Tuning a minibinder against a TetR/AcrR family protein

The target is a TetR/AcrR family transcriptional regulator C-terminal domain-containing protein from Oscillospiraceae. The sequence used here may be just one domain of it.

Target sequence: MAQTTKRALAESMKKLLAKSPLDKITVKDLVEDCGVNRQTFYYHFHDVYDLVEWIFREEFANIAREEIDYGRWSEVLYRLADHLTENRALILNVYNSISHGEVTRYVNRVLRPYVAAIVEEQAKGIRVSLENRDFVTDLYTQGAAGLMCNWIETGMRRSQLLRLEKFEQAVDGSLGLVLKNFEGK

Starting binder, a 65-residue minibinder: SRAEELLKEIARVAVKIKKAKKRDPELLKEFKSLVKEYEEVEGELSMEVPFLIYMVKIFALKKPN

Co-folded model of the target and the binder:
């Protein structure tokens, strides 16, 4: 079954990442550890980095799908922090094995749809060209991505997850003014 | 693509939930439906979608009932 095979490869990858940097792990290592052939790996994934992304997507999606009892929003952050803390060594292994440019592009890609939707909403009633809306979207997206990368680099401390609230506050207080500076341009 | 359009719409609904003064069950239902459709089209969720799910949970929990 396709999902069973993906999970077996994922468990093998996690085991190997506990012992070796990502950039030293090969498809050969994985298929030998997992007991599958190379064709089976490539049916599911383009390379080992694709498998790692799938691992994070699946774990993050599973936690995101959990029903959350009505309670304080800080409990959502604590659940996320606990997950990230449990996987801190894995995350840092991946972060340190990928070029800074690749990490930056990935984080920006993940955040951009949210930021673009905020810019679209705030731009209602302000005449701002599509080019300048894209620039403003990129400005705030790169700011958020820089904060996330910095958080990873400085130890992924759960107390710093409240910086998400600071980002939202900064956006709420500044974005309309920034867009108005581009009005008619 | 259909997946790109769904992602934009998921993000738009997340922003509506953020801006609502109270929890809006219809917006939450719309959000969940779009996420389900995204997964049906793509076969899985891209990381952008779990990120948006977390943002929506935070926005909803910060609002009065």
């Amino acid at each position: 079954m396709a999902q069973t095979t993906k999970r077996a490869l994922a468990e093998s990858m996690k085991k190997l990442l506990a012992k070796s940097p990502l950039d030293k792990i090969t498809v050969k290592d994985l298929v030998e550890d997992c007991g599958v052939n190379r064709q089976t790996f490539y049916y599911h994934f383009h390379d080992v980095y694709d498998l790692v992304e799938w691992i994070f997507r699946e774990e993050f999606a599973n936690i995101a799908r959990e029903e959350i009892d009505y309670g304080r929003w800080s409990e959502v952050l604590y659940r996320l922090a606990d997950h990230l803390t449990e996987n801190r060594a894995l995350i840092l292994n991946v972060y340190n094995s990928i070029s800074h440019g690749e990490v930056t592009r990935y984080v920006n890609r993940v955040l951009r749809p949210y930021v673009a939707a905020i810019v679209e909403e705030q731009a209602k009633g302000i005449r701002v060209s599509l080019e300048n809306r894209d620039f403003v979207t990129d400005l705030y997206t790169q700011g958020a991505a820089g904060l996330m990368c910095n958080w990873i680099e400085t130890g992924m401390r759960r107390s710093q997850l409240l910086r998400l609230e600071k980002f939202e506050q900064a956006v709420d207080g500044s974005l309309g003014l920034v867009l108005k500076n581009f009005e008619g341009k | 693509s259909r997946a790109e359009e769904l992602l934009k719409e998921i993000a738009r609904v997340a922003v509506k939930i953020k801006k609502a003064k109270k929890r809006d069950p219809e917006l939450l239902k719309e959000f969940k439906s779009l996420v389900k459709e995204y997964e049906e089209v793509e076969g899985e969720l891209s990381m952008e979608v779990p990120f948006l799910i977390y943002m929506v949970k935070i926005f909803a929990l910060k609002k009065p009932n």

The site is mostly helical. It includes the target's Trp54 to Arg65, the loop that follows, the helix holding Trp73 to Leu80, the stretch from Tyr106 to Glu121, and residues around Glu165. The binder meets it chiefly with its first and third helices. All structures and binding effects here are computed rather than measured, and they may be mistaken. Each mutant is made from the best design so far, called the reference, and compared with it.

1. The short version for E39I: likely much worse binding. In the reference, Glu39 on the binder's second helix forms a salt bridge with the target's Arg65. Isoleucine has no charge to offer that arginine, which may explain the drop, but the mutant cannot be placed reliably on the target, so its contacts are unknown. The starting design remains the reference.

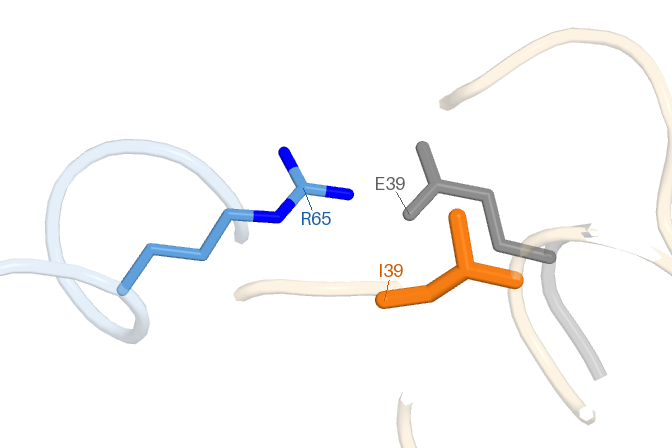
E39I near the target's Arg65, with the mutant laid onto the earlier pose and, as in all close-ups, the old side chain gray, the new one orange and target residues blue. Here and below, any dashes link polar atoms that lie close in one sampled model; the text follows the consensus of the predictions, so the two can differ.

2. L45V appears highly detrimental to predicted binding. Leu45 lies in the loop before the binder's third helix, where its backbone hydrogen-bonds to the target's Arg57. Valine loses this bond and only grazes Arg57 and Arg65. The binder's Val15 gains contact with the target's Tyr114, but its Arg12 and Glu39 lose their salt bridges and its Glu44 loses a hydrogen bond to the target's Trp54. The shorter side chain may unsettle how the whole binder sits, and the mutation is dropped.

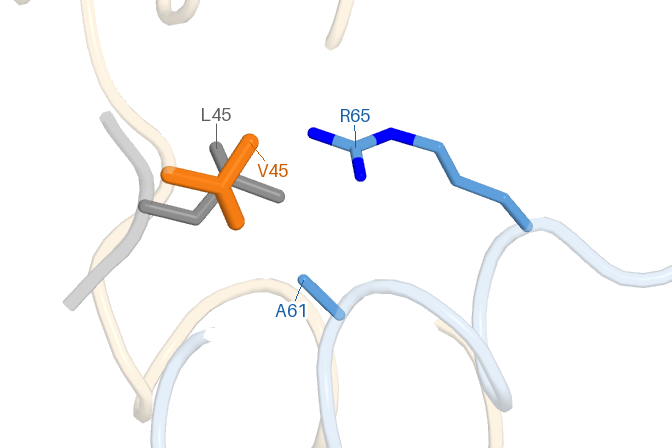
L45V with the target's Ala61 and Arg65.

3. As a variant of the reference, E48F is predicted to be a far weaker binder. Glu48, early in the third helix, pairs with the target's Arg109 and rests against Val110 and Pro113. The mutant yields no trustworthy model of the complex. A bulky, uncharged ring is plausibly a poor substitute for an acid facing an arginine, and Glu48 stays.

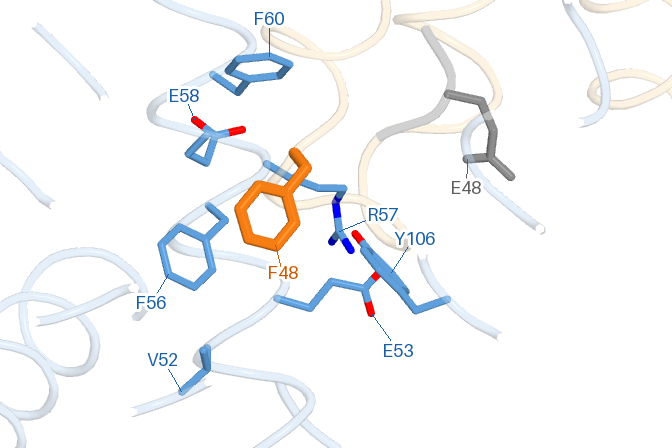
E48F laid onto the earlier pose, with the target's Val52, Glu53, Phe56, Arg57, Glu58, Phe60 and Tyr106.

4. The short version for K62P: likely a large loss of binding. Lys62, at the end of the third helix, lies against the target's Trp73 and forms a salt bridge with Glu165. Proline merely brushes Gly71, Arg72 and Trp73. Despite gains elsewhere, the binder's Leu61 also loses Trp73, and its Lys18 loses the target's Asp172. Proline lacks both reach and charge, and it may distort the helix end. Lysine is kept.

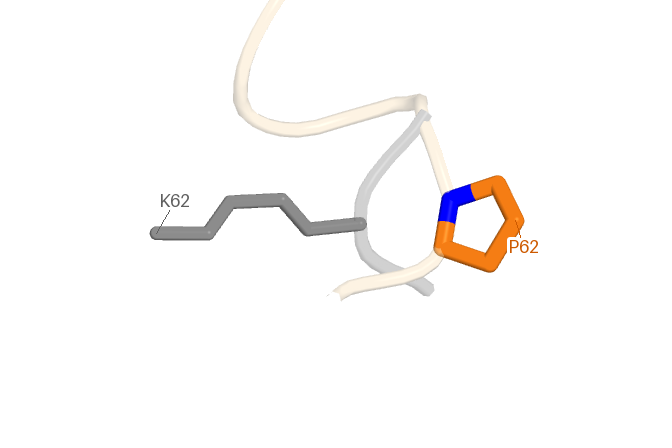
K62P, with the old binder laid onto the new pose and no target residue close enough to be drawn.

5. Y54F appears beneficial to predicted binding. The binder's Tyr54, midway along the third helix, sits among the target's Ile63, Ala64, Val76 and Leu80. Phenylalanine keeps Ile63, Ala64 and Val76 and trades Leu80 for Phe60. Tyrosine's hydroxyl shows no hydrogen bond to the target, so removing it probably spares the cost of burying a polar group in hydrophobic surroundings. This mutant becomes the reference.

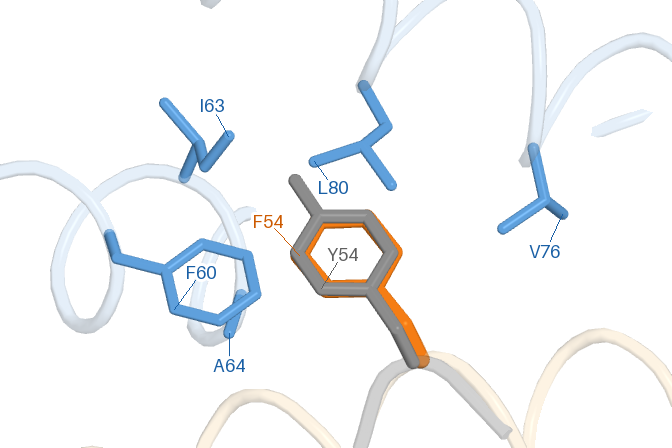
Y54F among the target's Phe60, Ile63, Ala64, Val76 and Leu80.

6. Compared with the new reference, R12V is expected to bind much more weakly. Arg12 on the first helix lies along the target's Glu120 and forms a salt bridge with it. Valine is short and neutral, and it just skims Ala117. Other contacts shift too, with the binder's Met47 losing the target's Phe56. The charge pair probably helps anchor the first helix, and Arg12 is retained.

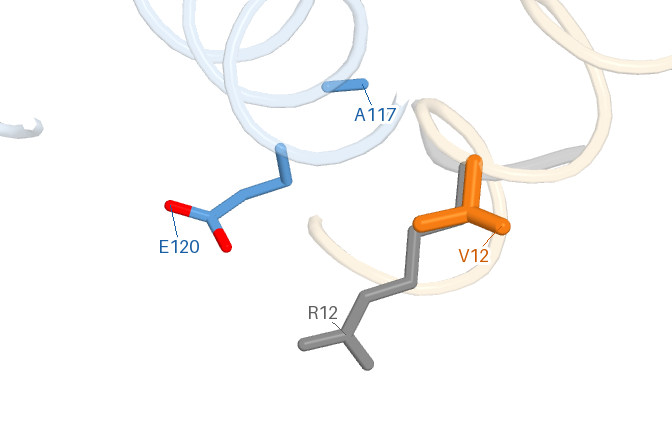
R12V with the target's Ala117 and Glu120.

7. The short version for M47L: likely far worse binding. Met47, near the start of the third helix, nestles among the target's Phe56, Arg57, Phe60, Tyr106 and Val110. With leucine, the binder's position on the target becomes uncertain. Both residues are hydrophobic, so shape is the likelier issue: methionine's flexible, unbranched chain may fit where a forked one cannot. The reference is unchanged.

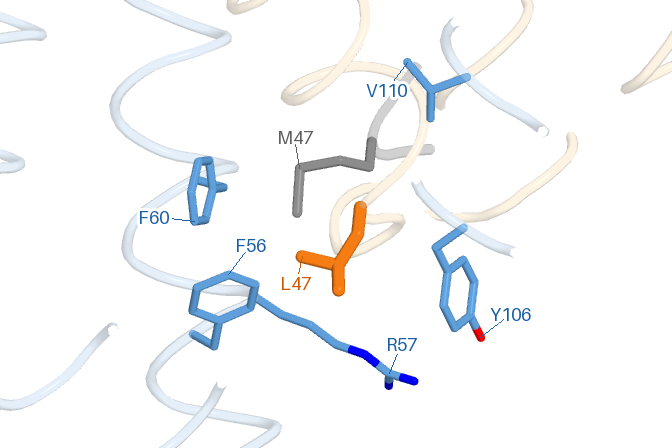
M47L among the target's Phe56, Arg57, Phe60, Tyr106 and Val110.

8. E44L appears very damaging to predicted binding. The binder's loop residue Glu44 hydrogen-bonds to the target's Trp54 and forms a salt bridge with Arg57. No dependable pose emerges for the mutant. Leucine's side chain can make neither interaction, which suggests that this position needs a polar group. The mutation is discarded.

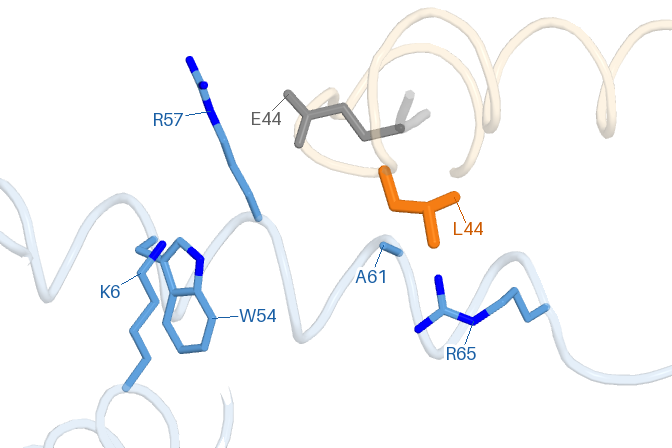
E44L with the target's Lys6, Trp54, Arg57, Ala61 and Arg65.

9. As a variant of the reference, K62H is modelled as a much weaker binder. Histidine preserves the contact with the target's Trp73 but loses the salt bridge to Glu165. Like proline, it is shorter than lysine, and it is mostly uncharged at neutral pH. Both results suggest that a long, positive side chain suits this helix end, though they do not separate length from charge. Lys62 stays.

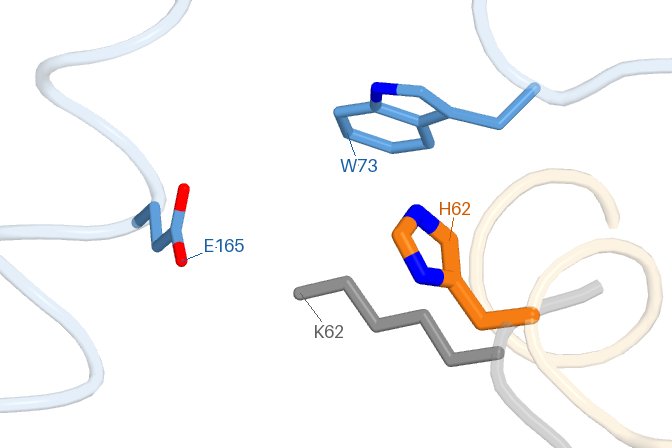
K62H with the target's Trp73 and Glu165.

10. The short version for P50I: likely better binding. Pro50 in the third helix touches the target's Phe60 and Ala61, and isoleucine holds these while also reaching Arg57. The binder's Arg23, Phe54 and Leu61 gain the target's Tyr70, Leu80 and Ser74, respectively. In exchange, Phe54 loses Val76, and the binder's Glu44 and Leu45 lose their hydrogen bonds. Isoleucine may fill the space better, and its backbone NH, which proline lacks, may steady the helix. The reference now carries Y54F and P50I.

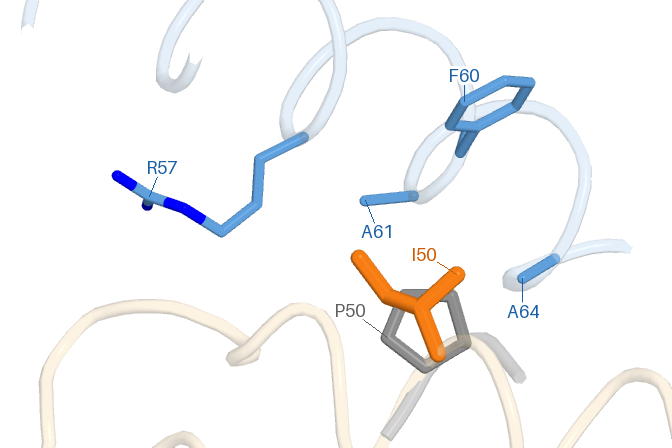
P50I with the target's Arg57, Phe60, Ala61 and Ala64.

11. E44Q appears inconsequential for predicted binding. In this reference, the binder's Glu44 pairs with the target's Arg57 but also sits near the like-charged Glu58. Glutamine replaces the salt bridge with a hydrogen bond to Arg57 and removes the repulsion, changes that may cancel. Set beside E44L, which was tried on an earlier reference, this suggests that polarity matters more here than charge. Glu44 is kept.

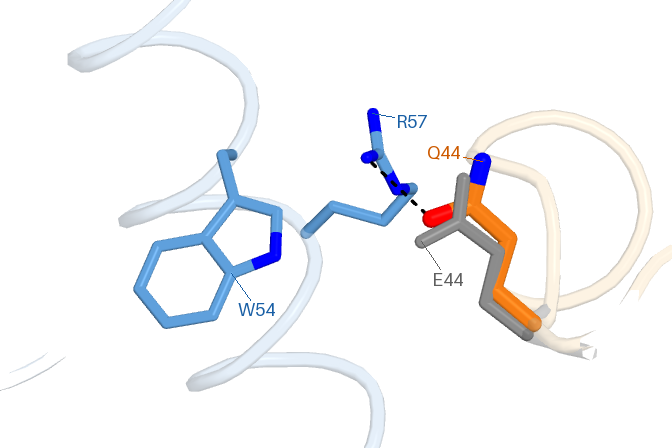
E44Q with the target's Trp54 and Arg57.

12. As a variant of the reference, L45I is predicted to bind about equally well. Leu45 now makes only glancing contact with the target's Arg57, Ala61 and Arg65. Isoleucine settles against Ala61, while the binder's Leu61 loses the target's Leu77. Why is this milder than L45V? Isoleucine keeps leucine's size, and the backbone hydrogen bond is already gone, so either could be the reason. The mutation is not adopted.

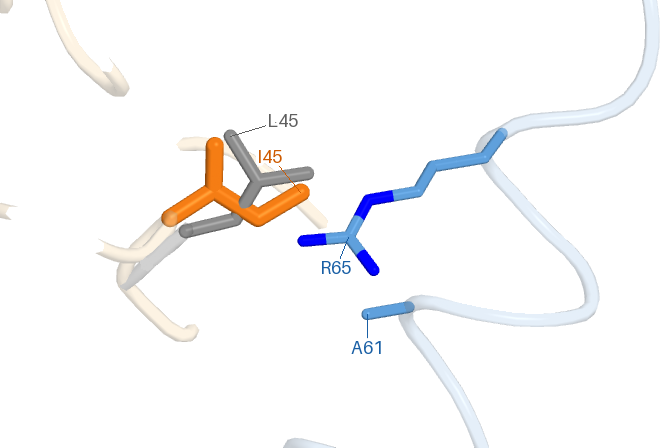
L45I with the target's Ala61 and Arg65.

13. The short version for F59V: likely no real change in binding. Phe59, late in the third helix, leans on the target's Tyr114, which the smaller valine hardly reaches. The binder's Met55 also loses the target's Leu164, and its Lys62 loses the salt bridge to Glu165. The contacts do not explain why this costs so little. They do caution against blaming the Lys62 results on that salt bridge alone. The reference stands.

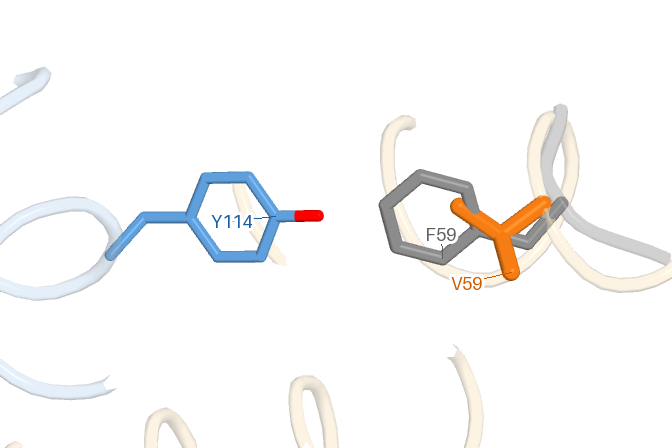
F59V with the target's Tyr114.

14. I58T appears to make little difference to predicted binding. Ile58, also in the third helix, contacts the target's Leu77 and Leu164, whereas the smaller, polar threonine keeps only a faint touch on Leu77. Again the binder's Met55 loses Leu164 and its Lys62 loses the salt bridge. Hydrophobic bulk here seems to contribute little, and Ile58 remains.

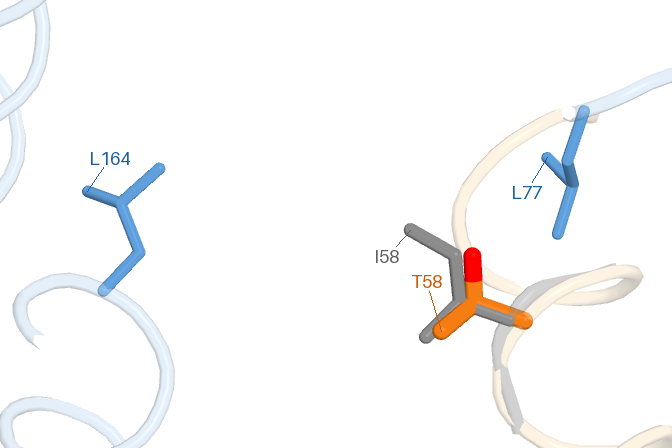
I58T with the target's Leu77 and Leu164.

15. As a variant of the reference, M55L is expected to be a similarly effective binder. Met55 in the third helix spans the target's Tyr114 and Leu164. Leucine keeps only Tyr114, and the binder's Phe51 loses its own contact with that tyrosine. Unlike position 47, this spot tolerates the swap, perhaps because a hydrophobic residue beside Tyr114 is enough. The mutation is not carried forward.

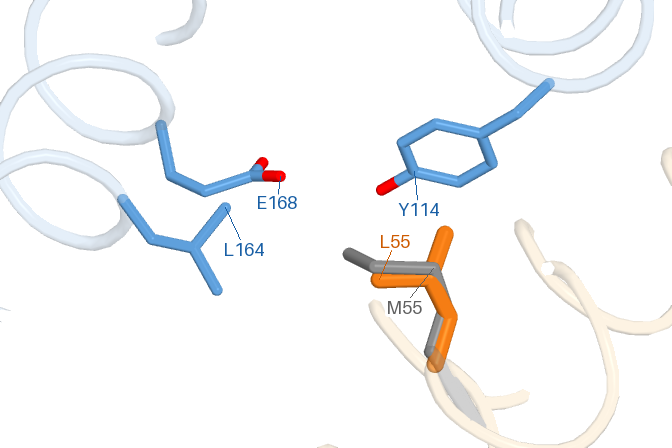
M55L with the target's Tyr114, Leu164 and Glu168.

The best design overall carries Y54F and P50I. It is predicted to bind far better than the starting design, and its interface is modelled with confidence.

Final sequence: SRAEELLKEIARVAVKIKKAKKRDPELLKEFKSLVKEYEEVEGELSMEVIFLIFMVKIFALKKPN

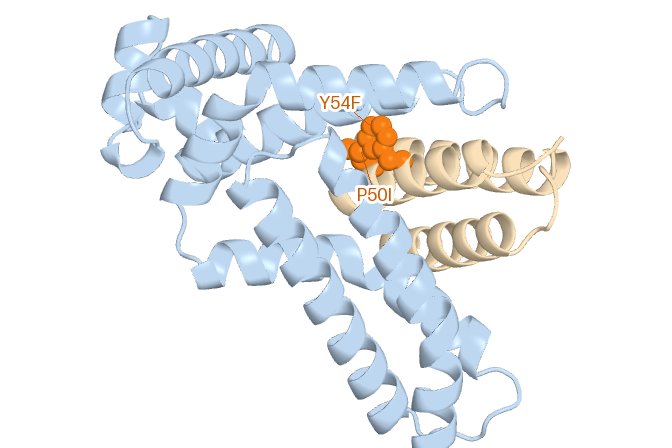
The final complex, with the target pale blue, the binder pale orange and the side chains that differ from the start shown as orange spheres.

For this target, the predictions favor a hydrophobic face on the binder's third helix. That means methionine at 47 among the target's Phe56, Phe60 and Tyr106, isoleucine rather than proline at 50 beside Phe60 and Ala61, and phenylalanine rather than tyrosine at 54 against Ile63, Ala64 and Leu80. The binder's Phe51, Leu52 and Leu61 extend this face but are untested.

Around that face, the predictions favor complementary charges: binder Arg12 with target Glu120, Glu39 with Arg65, Glu48 with Arg109, and Lys62 near Glu165. Binder position 44 is best kept polar for the target's Arg57, and position 45 accepts leucine or isoleucine. Positions 55, 58 and 59 each tolerate the one substitution tried, without gain. The changes to avoid are hydrophobic replacements at 12, 39, 44 and 48, valine at 45, leucine at 47, and proline or histidine at 62.